Student: The target is a BHLH domain-containing protein from Asteraceae.

Its sequence: MIPTLNSTTDAQPHLTQIQMTGSSSSVPRKPAASERQRRDRMKHLYSTLASFLHLQPYERMPLPEFLDRAANALIQRKEKVERLKARKEELENELRCASNNGQSLQLVRVTEIDSKLEVNLIISANNKKAEAFRVLSVIEQGGAEITNSSFCTVGQLIYCTIHAQAFQARVGFDVALIESRLLELVYLS

The starting minibinder: DDDDDDDDDEVMFLLLRILSLLQFLQNNPADGDDDETDISYIAELIKIIKELARRTRSYFAAQ

Structure prediction before any mutation:
């Protein structure tokens, strides 16, 4: 009789260990042991909920207050996700607007003209100083001497324009290496 | 008229549903398309938890 009516209660791993050995014959009425098993199961489920949400144990406050705190924790998490989504969309719109100036905007563009190098890239405004040093270092490691650099902060982005020339004109510089490492810097970090 | 046992079963069902949704969110971290899906699942979780809180308050008021 019980298996056909209560098979869904078998899906509770924390309570099942304790309460499945005390099988309930619950169709006519609930015995006192069955009610205690259900209460213990409920206590365990609420404790599991507290653990998921990193809240204090539910027993430290009335149950309605605990559930309100659980809802508030989820509201804060939802607001964080919404803020991250809005920031992502803002960044995408800034990149799209730059593309509408008559040419496709690349996050990294390395151009060689007359043995001179022009580097244009867009990096995050987080840690502006560290990012700028990494960009300049990549160019110098590729064999180019920086002749001019400009870093313009707009919102969360820094627009970088860097001009360089070979340390030794006859040796030149490694454009492919410079571009590859700048792409790694922008996309992978 | 004996609906008290049905209310206890519904409370447990709501709580199990909450835990199942939380387990799913924990196992499926957001990426590009998942931002809107995560917001929808979190909103459903908030709705279910608030309903559970309402039922818990109604039980105490009936005592």
């Amino acid at each position: 009789m019980i298996p056909t009516l209560n098979s869904t209660t078998d899906a509770q791993p924390h309570l099942t260990q304790i309460q499945m050995t005390g099988s309930s014959s619950s169709v006519p009425r609930k015995p006192a042991a069955s009610e205690r098993q259900r209460r213990d199961r409920m206590k365990h489920l609420y404790s599991t909920l507290a653990s998921f949400l990193h809240l204090q144990p539910y027993e430290r406050m009335p149950l309605p207050e605990f559930l309100d705190r659980a809802a508030n924790a989820l509201i804060q998490r939802k607001e964080k996700v919404e803020r991250l989504k809005a920031r992502k969309e803002e960044l995408e719109n800034e990149l799209r607007c730059a593309s509408n100036n008559g040419q496709s905007l690349q996050l990294v563009r390395v151009t060689e003209i007359d043995s001179k190098l022009e580097v244009n890239l867009i990096i995050s405004a987080n840690n502006k100083k560290a990012e700028a040093f990494r960009v300049l270092s990549v160019i110098e490691q590729g064999g180019a001497e920086i002749t001019n650099s400009s870093f313009c902060t707009v919102g969360q982005l820094i627009y970088c324009t860097i001009h360089a020339q070979a340390f030794q004109a006859r040796v030149g510089f490694d454009v492919a290496l410079i571009e590859s490492r700048l792409l790694e810097l922008v996309y992978l970090s | 008229d004996d609906d008290d046992d049905d209310d206890d079963d519904e409370v447990m069902f709501l709580l199990l549903r909450i835990l199942s949704l939380l387990q799913f969110l924990q196992n499926n971290p957001a990426d590009g398309d998942d931002d809107e899906t995560d917001i929808s699942y979190i909103a459903e979780l908030i709705k279910i938890i608030k309903e559970l809180a309402r039922r818990t308050r109604s039980y105490f008021a009936a005592q």

Tutor: All structures and binding effects here are computer predictions, not measurements.

Student: What does Leu19→Tyr + Leu22→Val do to the binder in the first round?

Tutor: It is predicted to diminish binding. In the binder's first helix, Leu19 rests against the target's Leu45, Thr48, Leu49 and Phe52, but tyrosine keeps only Leu45 and Thr48. The shorter Val22 holds target Phe52 and loses Leu53. The binder shifts and makes other contacts, yet leucines seem to fit this hydrophobic patch better. The starting design remains the current lead.

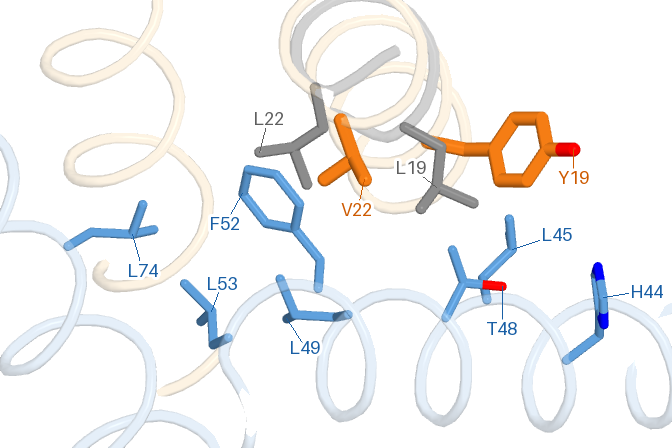
Leu19→Tyr + Leu22→Val, with old side chains gray, new ones orange, and target residues, including Leu45, Leu49 and Phe52, blue. Each close-up shows one of several predicted models, with close polar atoms joined by dashes; the text follows the consensus of the predictions, so the two can differ.

Student: And Leu45→Phe + Thr56→Trp, in the second helix?

Tutor: That variant is far inferior by the score. In the current lead, binder Leu45 meets target Leu74, and binder Thr56 meets target Leu63 and Pro64. The variant cannot be placed reliably, so crowding by the rings is only a guess.

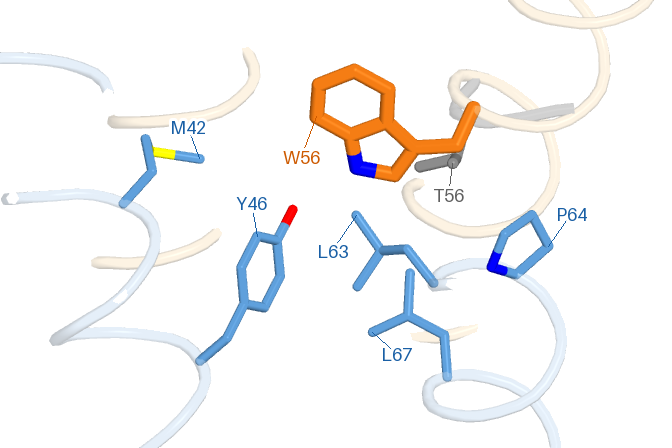
Thr56→Trp, overlaid on the earlier pose, near target Leu63, Pro64 and Leu67.

Student: What about Leu52→Phe + Phe60→Tyr?

Tutor: The pair is predicted to diminish binding greatly. The original second-helix residues touch target Leu67 and Pro64, respectively. Added bulk or polarity may disturb these nonpolar contacts, but there is no dependable model of the complex to show it.

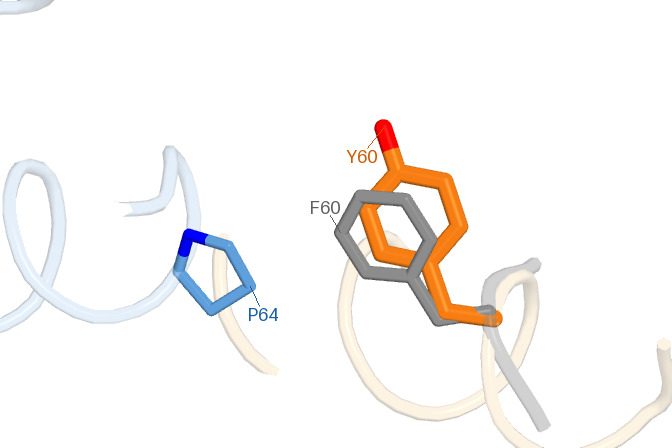
Phe60→Tyr, overlaid on the earlier pose, beside target Pro64.

Student: How does Met12→Glu + Ile42→Leu fare?

Tutor: It is superior by the score and becomes the current lead. In the first helix, Met12 lies against target Arg41 and Met42; glutamate keeps the Met42 contact and forms a salt bridge with Arg41. In the second, Leu42 retains target Arg77 and Lys78 but gives up Leu74. Charge pairing is a plausible reason, though neither mutation is tested alone.

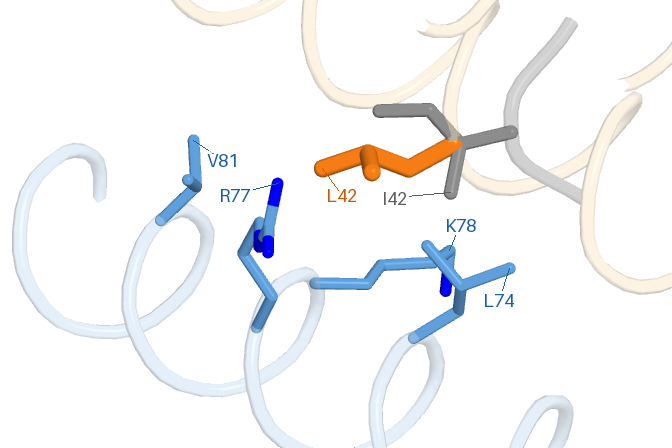
Ile42→Leu among target Leu74, Arg77, Lys78 and Val81.

Student: What comes of Glu12→Phe + Ala53→Phe?

Tutor: Predicted binding diminishes sharply. Phe12 touches target Met42 and Leu45 but cannot pair with Arg41. In the second helix, Ala53 contacts target Leu67, and phenylalanine reaches Pro64 as well. The binder moves: its Thr56 and Arg57 leave that proline, and Arg57 loses its salt bridge to target Asp68. Lost charge pairs and crowding could both contribute.

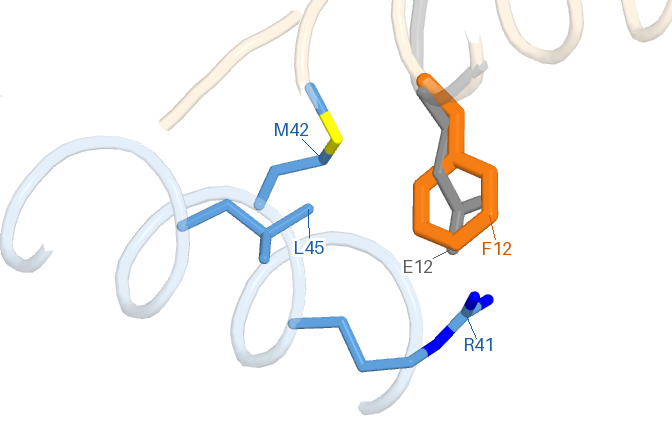
Glu12→Phe near target Arg41, Met42 and Leu45, with the old binder overlaid on the new pose.

Student: And the round with Leu15→Tyr + Tyr59→Phe?

Tutor: By the score, it is far inferior. Leu15, in the first helix, nestles against target Leu45 and Tyr46, while Tyr59, in the second, has no lasting contact. That makes position 15 the likelier cause, but the variant's placement is too uncertain to tell.

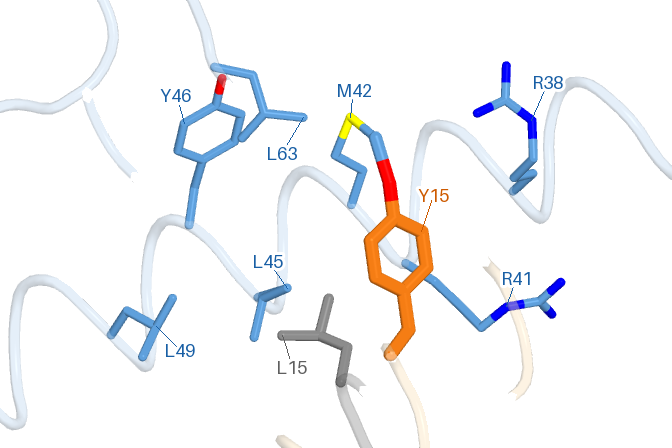
Leu15→Tyr with target Met42, Leu45 and Tyr46.

Student: What happens with Asp8→Asn + Ile49→His?

Tutor: These mutations are predicted to diminish binding substantially. Asp8, in the first helix, only grazes target Lys30 and Arg38, whereas asparagine settles against Arg38. In the second helix, His49 meets the same target residues as isoleucine: Ala70, Ala71 and Leu74. The contacts don't explain the drop, though burying a polar ring on that nonpolar surface may be costly.

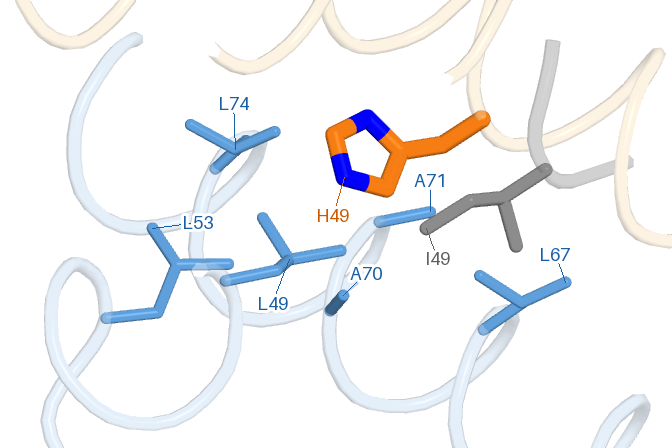
Ile49→His facing target Ala70, Ala71 and Leu74.

Student: How about Leu15→Thr + Lys50→Leu?

Tutor: The result is far inferior by the score. Thr15 keeps target Leu45 and Tyr46 and adds Met42. In the second helix, Lys50 skims target Ala71 and Ile75, while leucine sits against Ala71. Binder Asp8 also comes near the like-charged target Glu35. That repulsion, or a small polar threonine in a hydrophobic spot, may outweigh the added contacts.

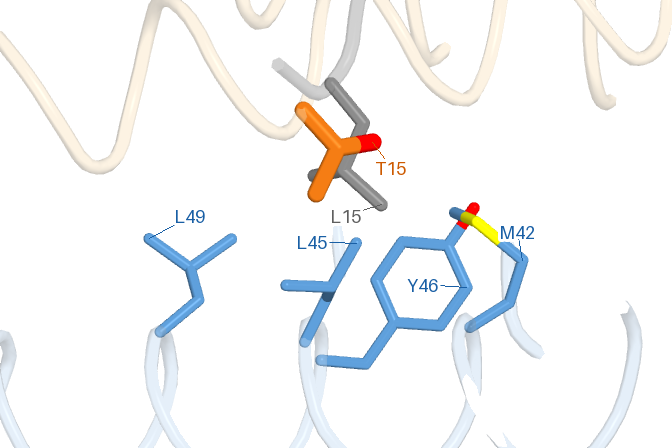
Leu15→Thr beside target Met42, Leu45, Tyr46 and Leu49.

Student: Where does Ile49→Leu + Phe60→Tyr land?

Tutor: About level by the score, so the current lead stays. Leu49 preserves the contacts with target Ala70, Ala71 and Leu74, and Tyr60 still meets target Pro64. Since tyrosine seems tolerated here, Leu52→Phe becomes the likelier culprit in the third round, though that is unproven.

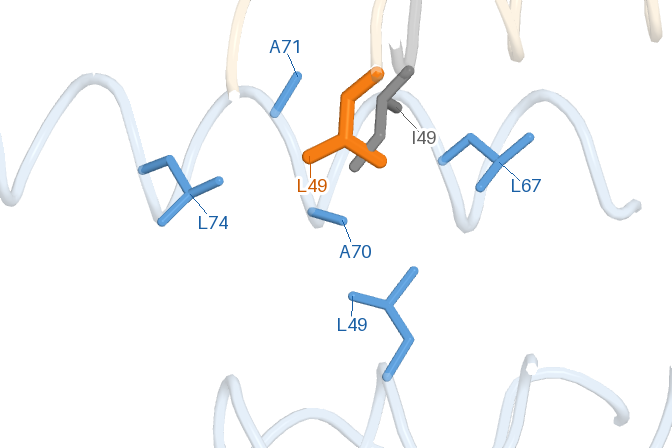
Ile49→Leu near target Ala70, Ala71 and Leu74.

Student: And Val11→Ala + Gln63→Glu?

Tutor: Predicted binding is essentially unchanged, and neither is kept. Val11, in the first helix, brushes target Met42 and Tyr46; alanine brushes just Met42. The binder's terminal residue 63 has no stable contact either way. Elsewhere, binder Leu15 gains target Leu49, and binder Asp8 pairs with target Arg38 but nears Glu35. Both mutated positions appear peripheral.

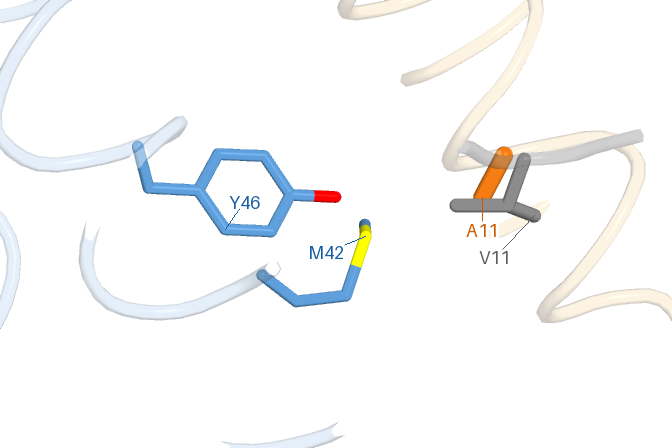
Val11→Ala with target Met42 and Tyr46.

Student: What does Asp8→Leu + Ile49→Val do?

Tutor: It is predicted to boost binding, and this variant becomes the current lead. Where aspartate made only glancing contact, Leu8 lies against target Arg38, with a backbone hydrogen bond to it too. Val49 keeps target Ala70 and Ala71 while releasing Leu74. The closer fit at Arg38 may help, as may removing a negative charge near target Glu35, but the two mutations' effects can't be separated.

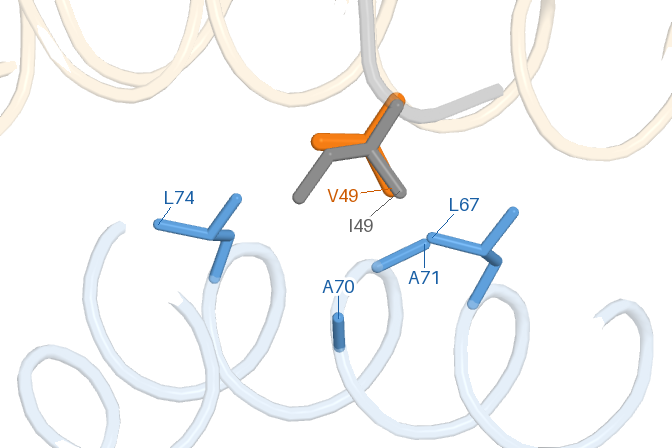
Ile49→Val among target Leu67, Ala70, Ala71 and Leu74.

Student: How does Asp35→Ile + Ala53→Lys compare?

Tutor: It is far inferior by the score. Asp35, early in the second helix, touches target Val81 and Lys85 and forms a salt bridge with Lys88; isoleucine trades that bridge for contact with Leu84. Lys53 reaches beyond target Leu67 to Pro64 and pairs with Asp68. However, the binder shifts, losing Gly32's backbone hydrogen bond to target Lys88, Val49's contact with target Ala70 and Thr56's with target Pro64. Both larger residues tried at 53 accompany a shift, suggesting space is tight there.

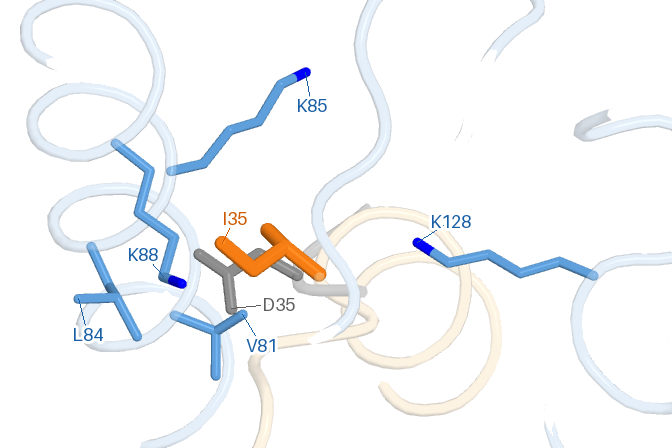
Asp35→Ile near target Val81, Leu84, Lys85 and Lys88, with the old binder overlaid on the new pose.

Student: What about Leu15→His + Leu42→Glu?

Tutor: Binding is predicted to diminish steeply. In the current lead, Leu15 contacts target Leu45 and Tyr46, and Leu42 lies along target Arg77 and Lys78. Glutamate might seem suited to those positive neighbours, but no trustworthy arrangement emerges to show a pairing. Losing hydrophobic packing at either site could be responsible.

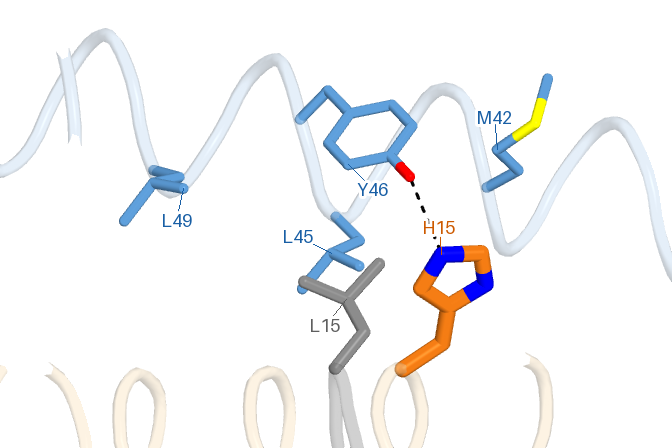
Leu15→His beside target Met42, Leu45, Tyr46 and Leu49.

Student: And Asp5→Ser + Leu19→Met?

Tutor: By the score, that pair is inferior. Asp5, in the first helix, has no persistent contact in the current lead, and serine just grazes target Arg38. Met19 keeps target Leu45 and Thr48 but loses Leu49 and Phe52, as tyrosine did. Nearby contacts rearrange: binder Glu12 gains a salt bridge to target Arg38 but leaves Met42, and binder Leu16 leaves target Leu45. Leucine's branched shape probably suits position 19 better.

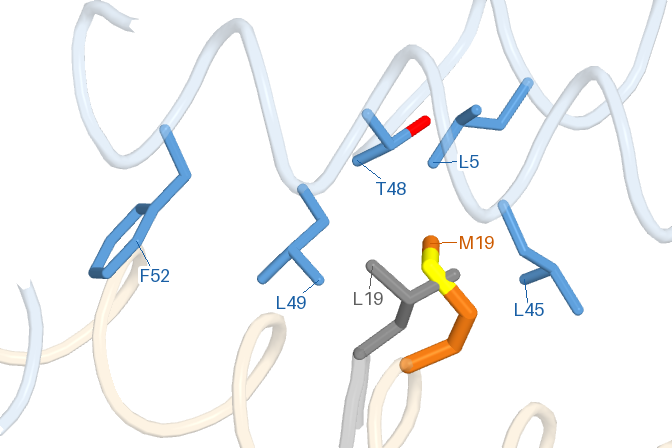
Leu19→Met with target Leu45, Thr48, Leu49 and Phe52.

Student: What is the outcome for Leu15→Phe + Val49→Thr?

Tutor: It is predicted to diminish binding, so the current lead stands. Phe15 adds target Met42, Leu49 and Leu63 to Leu45 and Tyr46, and Thr49 adds target Leu67 to Ala70 and Ala71. Broader contact doesn't explain a decline; perhaps the ring crowds its site, or threonine's hydroxyl is buried without a partner.

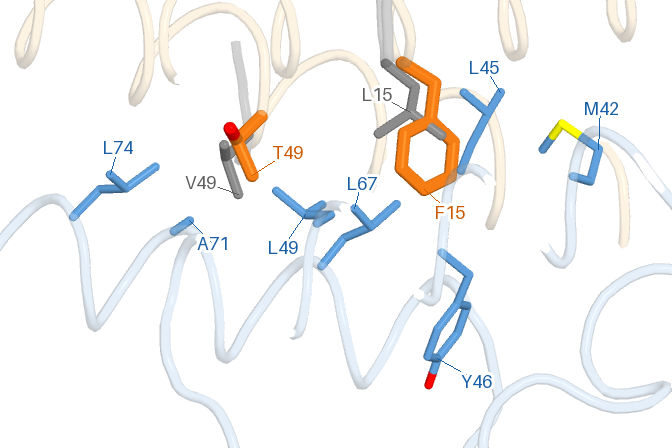
Leu15→Phe + Val49→Thr with target Met42, Leu45, Tyr46, Leu67 and Ala71.

Student: Which design is best overall?

Tutor: The one carrying Asp8→Leu + Met12→Glu + Ile42→Leu + Ile49→Val. It is superior to the start by the score, and its interface is predicted with confidence.

Its sequence: DDDDDDDLDEVEFLLLRILSLLQFLQNNPADGDDDETDISYLAELIKIVKELARRTRSYFAAQ

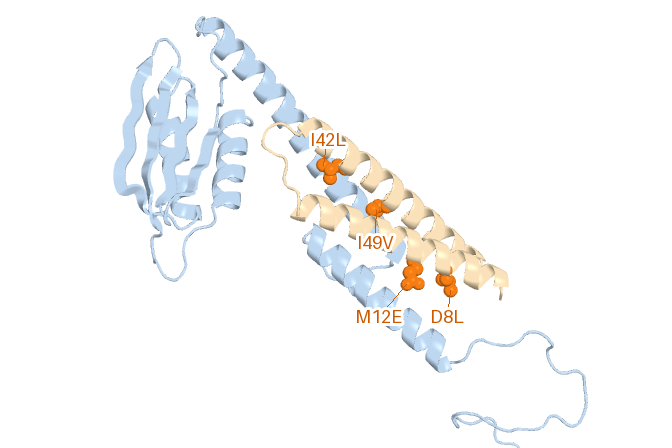
The final complex, with the target pale blue, the binder pale orange and side chains that differ from the start as orange spheres.

Student: So what does this target want from a binder?

Tutor: The predictions favor two helices with aliphatic cores and charge pairs around them. On the binder's first helix, leucines at 15, 16, 19 and 22 cover the target's patch from Leu45 to Leu53. Beside them, binder Leu8 meets target Arg38, and binder Glu12 pairs with target Arg41.

On the second helix, Ile39, Leu42, Leu45, Ile46 and Leu52 follow the target from Glu82 back to Leu67. Binder position 49 suits valine, isoleucine or leucine, 53 a small alanine, and 60 an aromatic ring. Binder Asp35, Glu36 and Arg57 pair with target Lys88, Lys85 and Asp68, respectively.

Because mutations come in pairs, single-site lessons are tentative. Still, the predictions argue against replacing Leu15 or Leu19, putting polar groups at 49, adding bulk at 52, 53 or 56, and trading the flanking salt bridges for extra contact.